The most distinctive residue of the site on this N-acetyltransferase was a histidine, which stood just ahead of a glycine-rich loop. A 67-residue minibinder began with its second helix running from that loop across a surface of aromatic and charged side chains.

Target sequence: MTTITYDTPTLADADALDAMAQESWRRTFAHGYTPADLHAYLAEAYGPTGKLRAHLADPAVTWRVARAEGRIVGYAKLVPPWLKEAGPDEAQLGQLYIDYDWHGRGIAQALMDWSIATARAGGARAMLLTVFEENTRAIRFYAKYGFVHIGDYPFPVGDKIDRDLIMKLDL

Starting binder: MLTKEERFQEIKEKFRAAVAAAGVDIDSDDPDDAVNSQMASFIFRLTRRLYPDLDPNVTMEDLLKDN

Computed backbone of the complex, before any changes:
């Protein structure tokens, strides 16, 4: 039996969080993807100057991590709302992630419950997120929590513009 | 000869392998797998950038589902 604990990370966790996220992508690319463009993206998102580390240092970003066997195995981030659809007393869920080897342990539910409770405790009247329109599984998960589609966010991918759904949960 | 269908199946196999390697279980209803399906979305967007000959009407579900 393995116990999963939940707490707030500190800057001491930066290397572990970054390594966990990069290992997931390294695993993905071991199967013959060879894209120079993806390398540039990973350097922007991860590593010493990457966005993940910047968010860990940012006091406006609120984190929760799941830990098991001395390692971080999942996380959630509440970010300052950047969606213009977000009102002044509303929150935004920036990311949820669960380590593949730890699926089936209720981590997504625990991190979502924490996210909702934390937003409420901070006085938020709603929580927003974005999700790619074709990600039907994630959309169903959010819908089970009561998130509803309220608008769209244009997401540029090269010359194309994808449609992300803006979903909102009233708190 | 490179047929459209053979090229599609080649890209589909690469996409499905990458999604599986990222730990996304496309057959699972478990919430942990549903949350991590966001990795599949990113891999799909990257796939379209890396393989511009992929039919632009192909959806992520078209690549995920069994033949």
């Amino acid at each position: 039996m393995t116990t999963i604990t939940y707490d707030t990370p500190t800057l001491a966790d930066a290397d572990a969080l970054d390594a966990m996220a990069q290992e997931s992508w390294r695993r993905t690319f071991a199967h013959g993807y060879t894209p120079a463009d993806l390398h540039a993206y990973l350097a922007e998102a991860y590593g010493p100057t990457g966005k993940l580390r910047a968010h860990l240092a940012d006091p406006a970003v609120t984190w929760r991590v799941a830990r098991a066997e001395g390692r971080i195995v999942g996380y959630a981030k509440l970010v300052p709302p950047w969606l213009k659809e977000a009102g002044p007393d509303e929150a935004q869920l920036g990311q949820l992630y669960i380590d593949y080897d730890w699926h089936g342990r209720g981590i997504a539910q625990a991190l979502m419950d924490w996210s909702i409770a934390t937003a409420r405790a901070g006085g938020a009247r709603a929580m927003l997120l974005t999700v790619f329109e074709e990600n039907t599984r994630a959309i169903r998960f959010y819908a089970k929590y009561g998130f509803v589609h309220i608008g769209d966010y244009p997401f540029p991918v090269g010359d194309k513009i994808d449609r992300d759904l803006i979903m909102k949960l009233d708190l | 000869m490179l047929t459209k269908e053979e090229r599609f199946q080649e890209i589909k196999e690469k996409f499905r392998a990458a999604v599986a390697a990222a730990g996304v279980d496309i057959d699972s209803d478990d919430p942990d797998d549903a949350v991590n399906s966001q990795m599949a979305s990113f891999i799909f967007r990257l796939t379209r950038r890396l393989y511009p000959d992929l039919d632009p009407n192909v959806t992520m579900e078209d690549l995920l589902k069994d033949n």

All structures and binding changes came from a computational model of the interface, and none was measured. Each mutant of the binder was made from and compared with the baseline, the best design up to that point.

## Mutant 1

I26->Q + D30->I was strongly disfavored by the calculation. In the binder's loop before helix 2, I26 had made a backbone hydrogen bond to target R137, while D30 only grazed target G104. The mutant could not be placed reliably on the target, so the contacts offered no explanation.

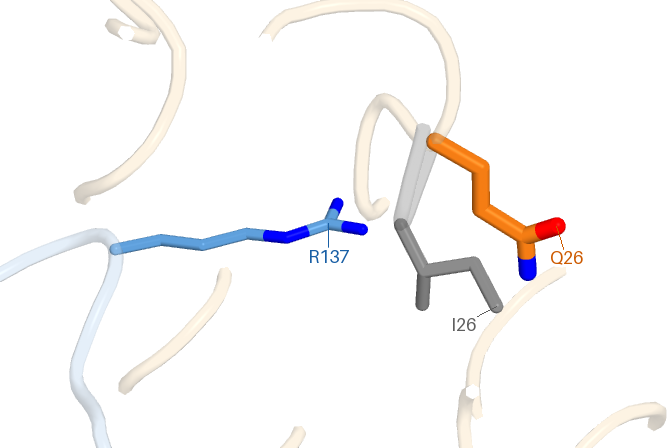
I26->Q beside target R137, with the old side chain in gray, the new one in orange and target residues in blue. In every panel, a dashed line is a polar contact in that particular model; the text follows the consensus of the predictions, so the two can differ.

## Mutant 2

L50->M left predicted affinity essentially unchanged, and leucine stayed. Methionine at this helix 2 position lay against target Y33 and P35, just as leucine had, suggesting that the two similarly sized hydrophobic side chains were interchangeable here.

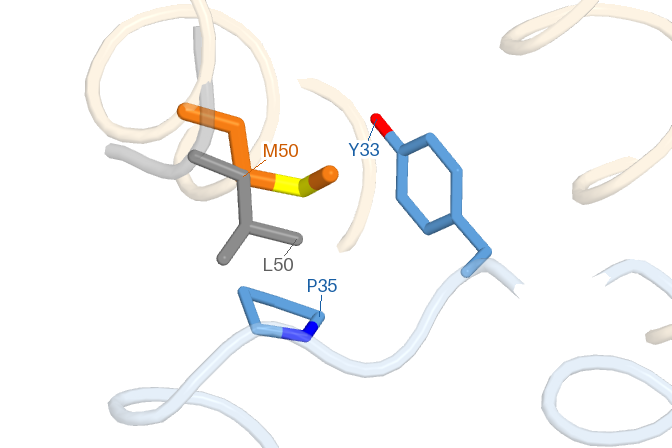
L50->M with target Y33 and P35.

## Mutant 3

A21->S was neutral in the calculation and was not kept. The helix 1 alanine had rested on target T28 and H31, whereas serine only brushed these and R27. That light packing apparently contributed little.

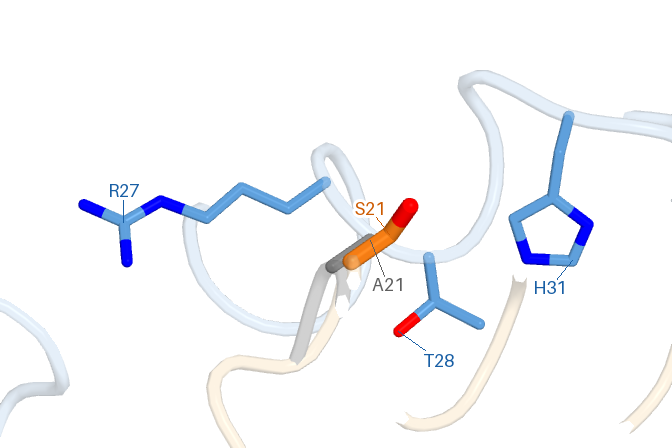
A21->S with target R27, T28 and H31.

## Mutant 4

E61->R was predicted to strengthen binding and became the baseline. The glutamate in helix 3 had had no lasting partner. Arginine made a backbone hydrogen bond with target E134 and a hydrogen bond with target T136, and reversing the charge near E134 plausibly helped. Binder D27 and D29 also engaged target R137, although binder S37 lost its bonds to target N135.

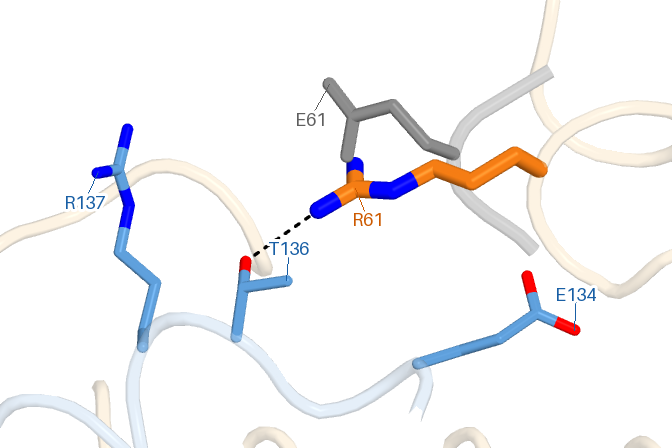
E61->R with target E134, T136 and R137.

## Mutant 5

For S28->Q + M60->L, predicted affinity was much lower. Binder S28, in the loop, had scarcely reached target R137, while M60 in helix 3 had packed against target F132 and E134. No dependable bound structure emerged, and either mutation could have been responsible.

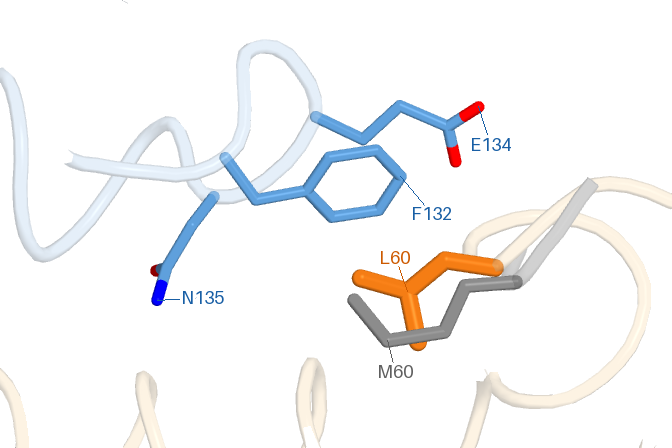
M60->L with target F132, E134 and N135.

## Mutant 6

A34->V + S41->V + L50->K + Y51->F was favored by the calculation, and all four mutations entered the baseline. In helix 2, V34 extended alanine's contact with target R137 to A138 and F141. Binder V41 stayed against target F132 and replaced a hydrogen bond to N135 with packing.

Binder K50 kept leucine's contacts with target Y33 and D37, adding a salt bridge to D37 and a hydrogen bond to the G32 backbone. Lysine suits such a mixed surface because its hydrocarbon stem can pack while its charged tip pairs. Binder F51 largely gave up tyrosine's contact with target Y33. The gain could not be assigned to one mutation.

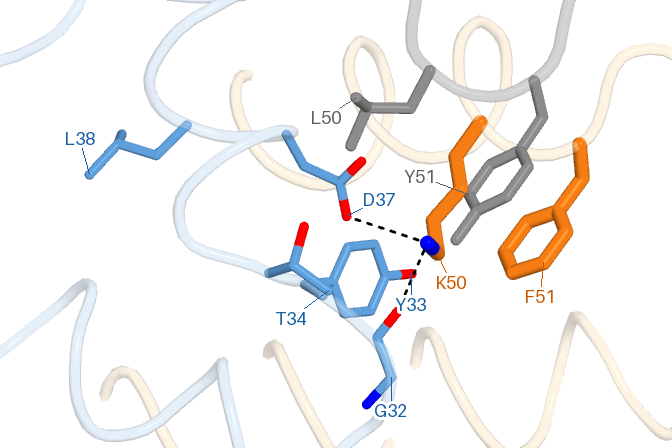
L50->K + Y51->F with target G32, Y33, T34, D37 and L38.

## Mutant 7

D25->W + I26->L + S28->Q + I43->Y was predicted to weaken binding greatly. Binder loop residues D25 and S28 had made backbone hydrogen bonds to target R137, and I43 in helix 2 had sat against target W25 and Y33. Larger side chains may have crowded either patch, but there was no trustworthy pose to confirm this.

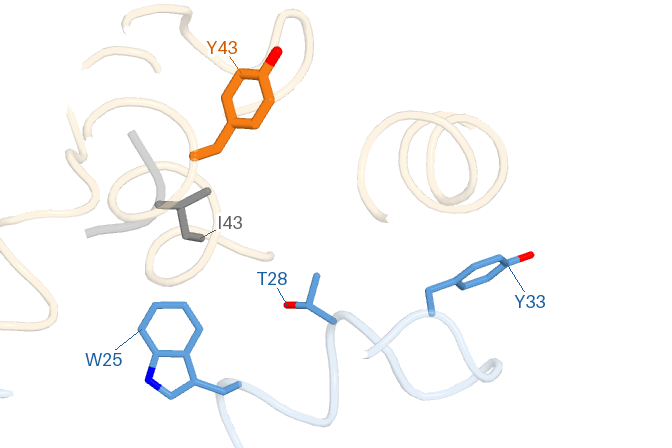
I43->Y with target W25, T28 and Y33.

## Mutant 8

With M39->L + F42->D, predicted affinity was higher, and both helix 2 mutations were carried forward. Binder F42 had packed among target W25, Y41 and Y46. Aspartate kept those neighbors and hydrogen-bonded to both tyrosines, whose hydroxyl groups can make an aromatic pocket hospitable to a carboxylate.

Binder L39 retained target Y97 and exchanged W25 for S24. Nearby, binder A22 gained a backbone bond to target S24, and binder Q38 bonded to target Y46. This polar network was a likely source of the gain, though neither mutation was tested alone.

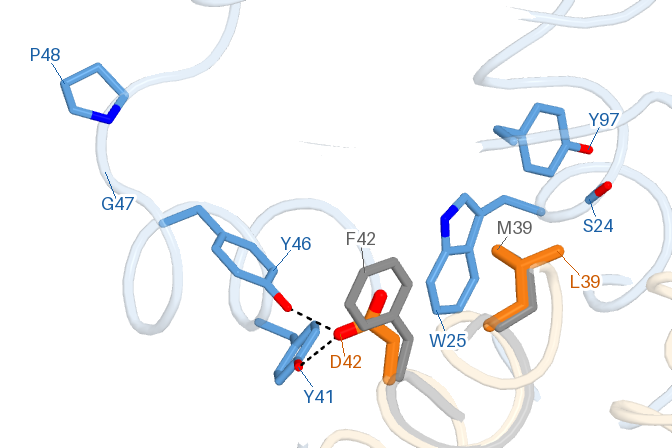
M39->L + F42->D with target S24, W25, Y41, Y46 and Y97.

## Mutant 9

The calculation heavily disfavored F15->L + A17->L + A21->Y + R45->M. Binder R45, in helix 2, had lain along target Y41, F132, F155 and V157 and formed salt bridges with D162 and D164. Methionine cannot pair with those acids. However, helix 1 also gained bulk facing target H31 and R27, and with no reliable complex the causes remained unresolved.

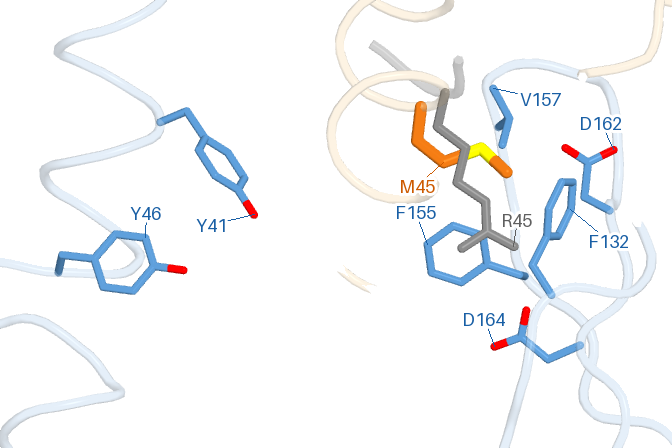
R45->M with target Y41, F132, F155, V157, D162 and D164.

## Mutant 10

K50->Y was predicted to weaken binding, so lysine stayed. Tyrosine packed against target Y33 and P35 but lost the salt bridge to D37 and the bond to the G32 backbone. Binder D42 also lost its bond to target Y41. This single mutation suggested that lysine's charged tip offered something that ring packing could not replace.

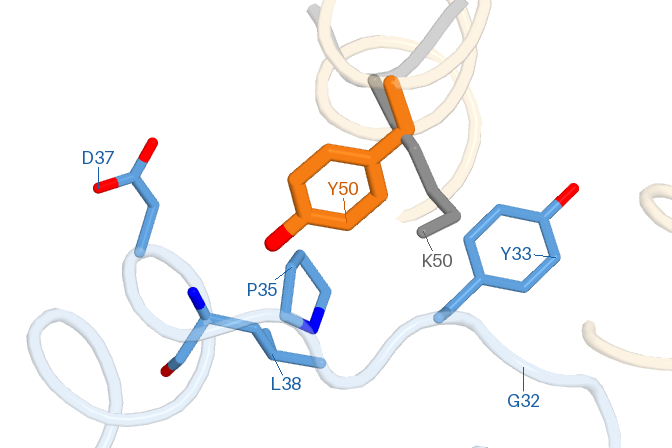
K50->Y with target G32, Y33, P35, D37 and L38.

## Mutant 11

I43->M made no appreciable difference to predicted affinity and was not adopted. Methionine preserved the packing against target W25 and Y33 and also reached T28. An added contact did not necessarily make a better design.

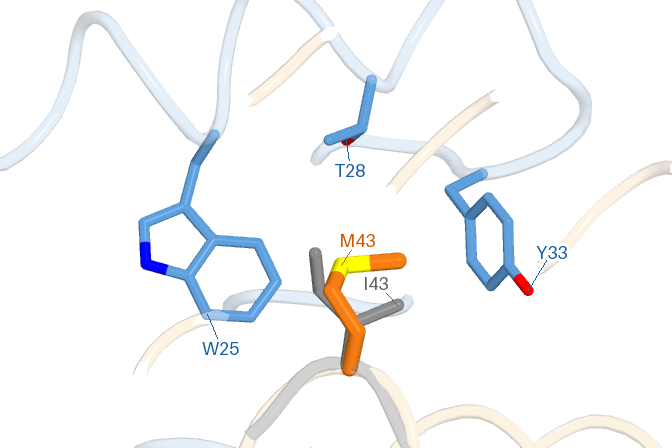
I43->M with target W25, T28 and Y33.

## Mutant 12

Predicted affinity was far lower for A21->S + D30->L + I43->V + R45->A. The model found no convincing placement. Because A21->S had been neutral on an earlier baseline, suspicion fell on the other mutations, especially the removal of binder R45 and its salt bridges to target D162 and D164. Still, a hydrophobic replacement of binder D30 had also featured in mutant 1.

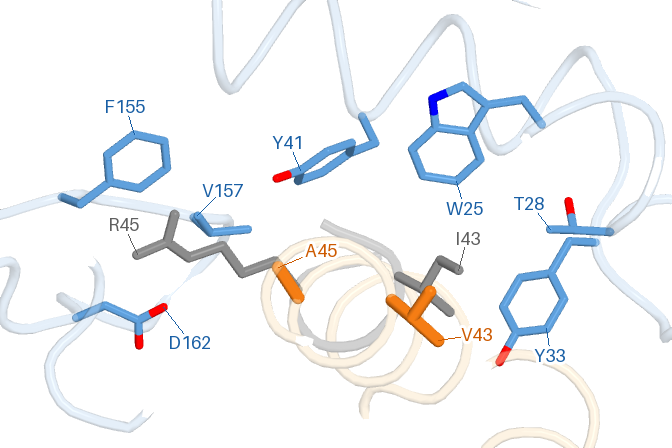
I43->V + R45->A laid onto the earlier design's pose, with target W25, Y33, Y41, F155 and D162.

## Mutant 13

R45->K + M60->N was strongly disfavored by the calculation. Lysine kept the positive charge yet held none of arginine's target contacts steadily. Binder N60 left target E134 for packing with F132 and a backbone bond to D162, and binder Q38 and D42 lost their bonds to target Y46. Arginine's reach and broad, forked tip probably mattered beyond charge alone, although the second mutation clouded that inference.

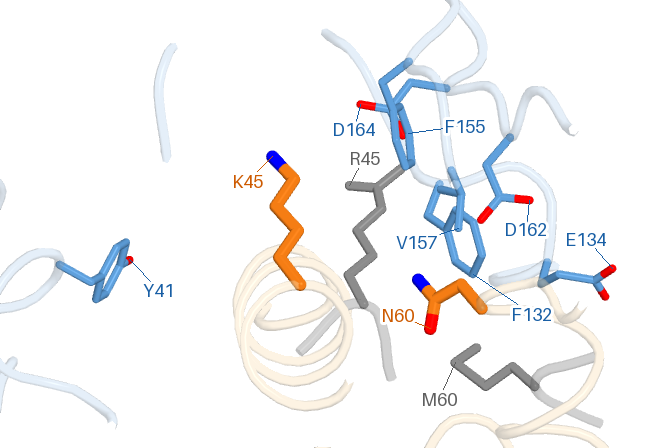
R45->K + M60->N with target F132, E134, F155, D162 and D164.

## Mutant 14

T47->I + M60->E was predicted to weaken binding sharply. In helix 2, isoleucine lacked threonine's hydroxyl and lost the hydrogen bond to target Y33. Binder E60 kept the backbone bond to target E134 but brought a negative charge close to that acid. Both the lost bond and the repulsion could have contributed.

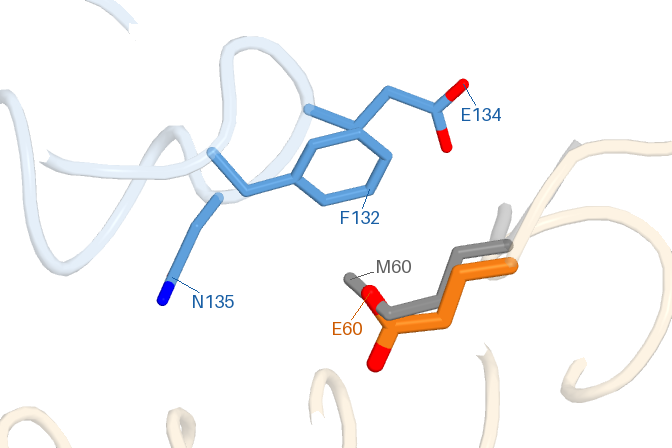
M60->E with target F132, E134 and N135.

## Mutant 15

The calculation was indifferent to I26->F, and the baseline kept isoleucine. Phenylalanine leaned on target R137 in place of the earlier backbone hydrogen bond, while binder V34 lost touch with target A138. The gains and losses seemed to balance.

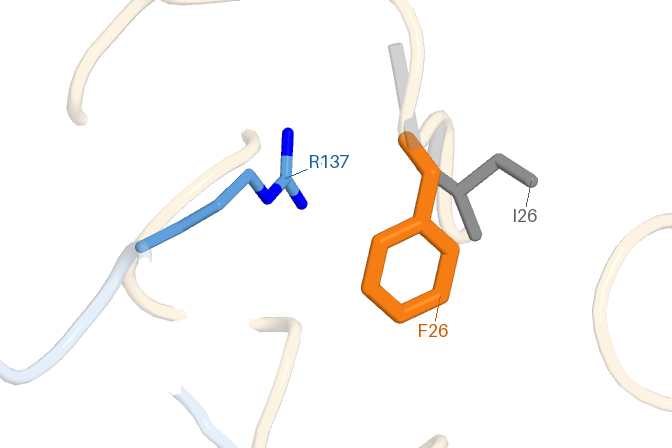
I26->F with target R137.

## Mutant 16

V34->T + S37->G + I43->L + L46->E gave much lower predicted affinity. All four lay in helix 2. Threonine, shaped like valine but polar, lost target A138 and F141. Glycine gave up serine's bond to target R137 and may have loosened the helix. Binder E46 touched target L38 instead of Y33, D37 and Y41, perhaps repelled by D37. Binder L43 preserved the earlier packing and seemed the least likely cause.

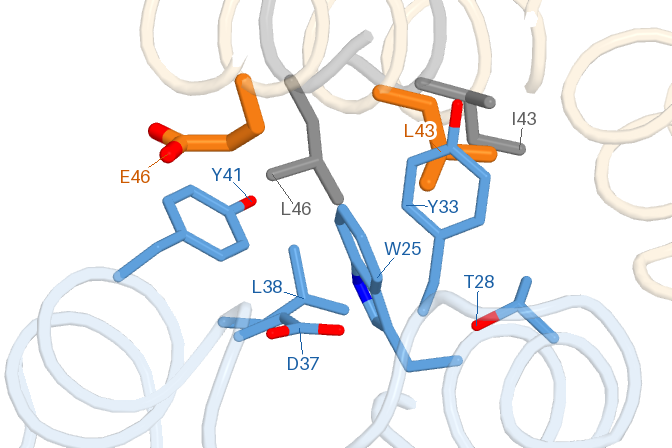
I43->L + L46->E with target W25, T28, Y33, D37, L38 and Y41.

## Mutant 17

A22->N + I26->Q + V34->M + V35->W was heavily disfavored by the calculation. Binder V35, in helix 2, had nestled among target L96, I98, A108 and F141. Tryptophan lay instead against target S24, Y97 and I98, suggesting that it was too large for the pocket, while binder M34 reached toward target L96 and Y142. Binder N22 shifted from target S24 to R27 and T28, and binder Q26 lost the backbone bond to target R137. The individual costs could not be separated.

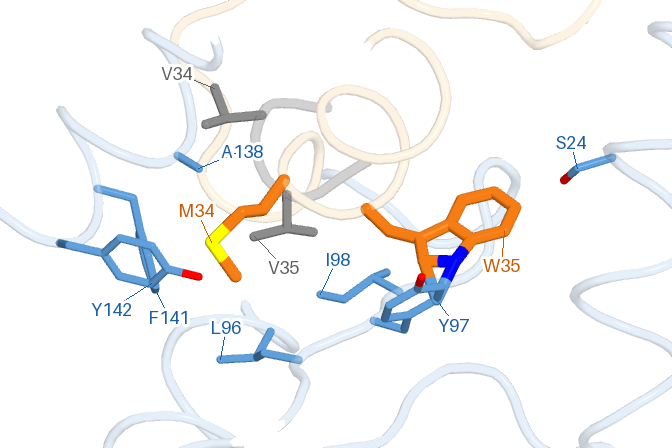
V34->M + V35->W, with the old binder laid onto the new pose, near target S24, L96, Y97, I98 and F141.

## Mutant 18

D25->S lowered predicted affinity, so aspartate stayed. Serine lost the loop's backbone bond to target R137, and binder L39 slipped off target Y97, although binder D29 gained a salt bridge to R137. Since serine has the same backbone, the effect was probably indirect, through loop shape or reduced negative charge near the target arginine.

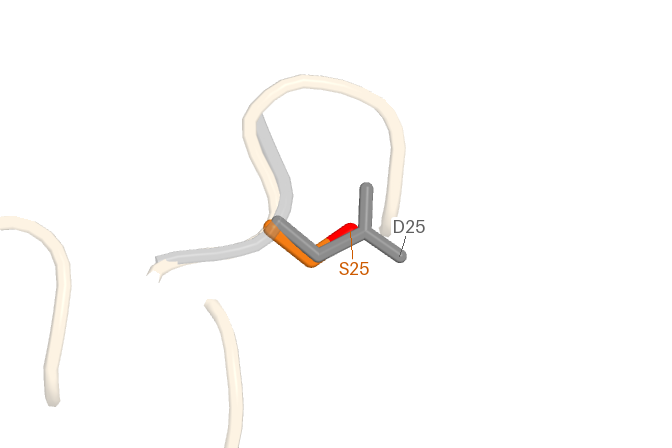
D25->S, with no target residue close enough to be drawn.

## Mutant 19

D32->Y + Q38->E + L39->N + P56->N was predicted to weaken binding severely. Binder D32, near the start of helix 2, had sat beside target H103 and hydrogen-bonded to the backbone from G104 through A108. Such a loop can cradle a small anion, a role that tyrosine was unlikely to fill. The other replaced residues had contacted target Y46, S24, Y97 and K160, however, and no credible pose was available to distinguish their effects.

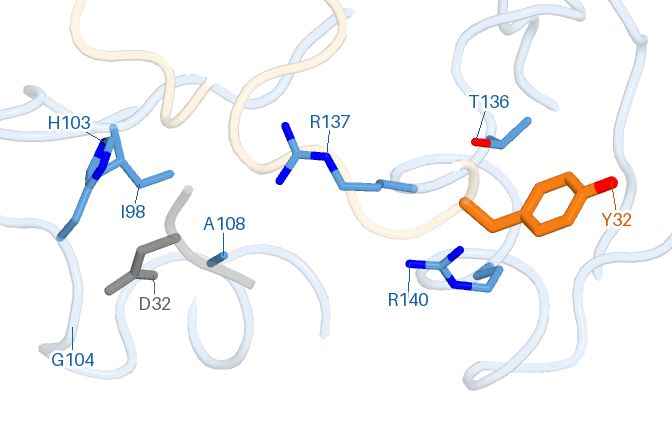
D32->Y laid onto the earlier design's pose, with target I98, H103, G104, A108 and R137.

## The resulting design

The best design was mutant 8, which the calculation strongly favored over the start and modelled with a confident interface. It carried A34->V + M39->L + S41->V + F42->D + L50->K + Y51->F + E61->R.

Final binder: MLTKEERFQEIKEKFRAAVAAAGVDIDSDDPDDVVNSQLAVDIFRLTRRKFPDLDPNVTMRDLLKDN

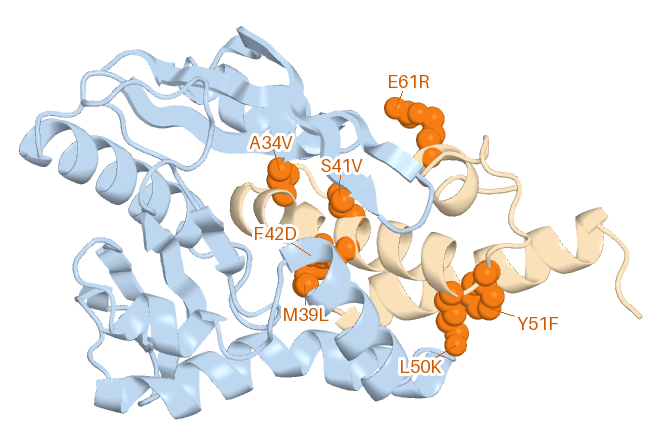
The whole final complex, with the target in pale blue, the binder in pale orange and side chains that differ from the start as orange spheres.

## What the target wanted

The predictions favored an interface carried by binder helix 2. At its beginning, D32 fitted the backbone of the target's glycine-rich loop, D33 and N36 bonded to target H103, and compact valines at 34 and 35 packed around target F141. In the middle, the favored combinations placed leucine at 39, valine at 41 and aspartate at 42, the last bonding to target Y41 and Y46.

Farther along, the predictions favored arginine at binder position 45 for target D162 and D164, hydrophobic side chains at 43 and 46, threonine at 47 for target Y33, and lysine at 50 for target D37. Outside that helix, aspartate was preferred to serine at binder position 25, and arginine to glutamate at 61, although R61 had no steady contact in the final model.

The clearest mutations to avoid were K50->Y and D25->S, each disfavored alone. With less certainty, because they came in combinations, the predictions also argued against replacing binder D32 or R45, putting a bulky ring at 35, or placing acids at 46 and 60, near target D37 and E134.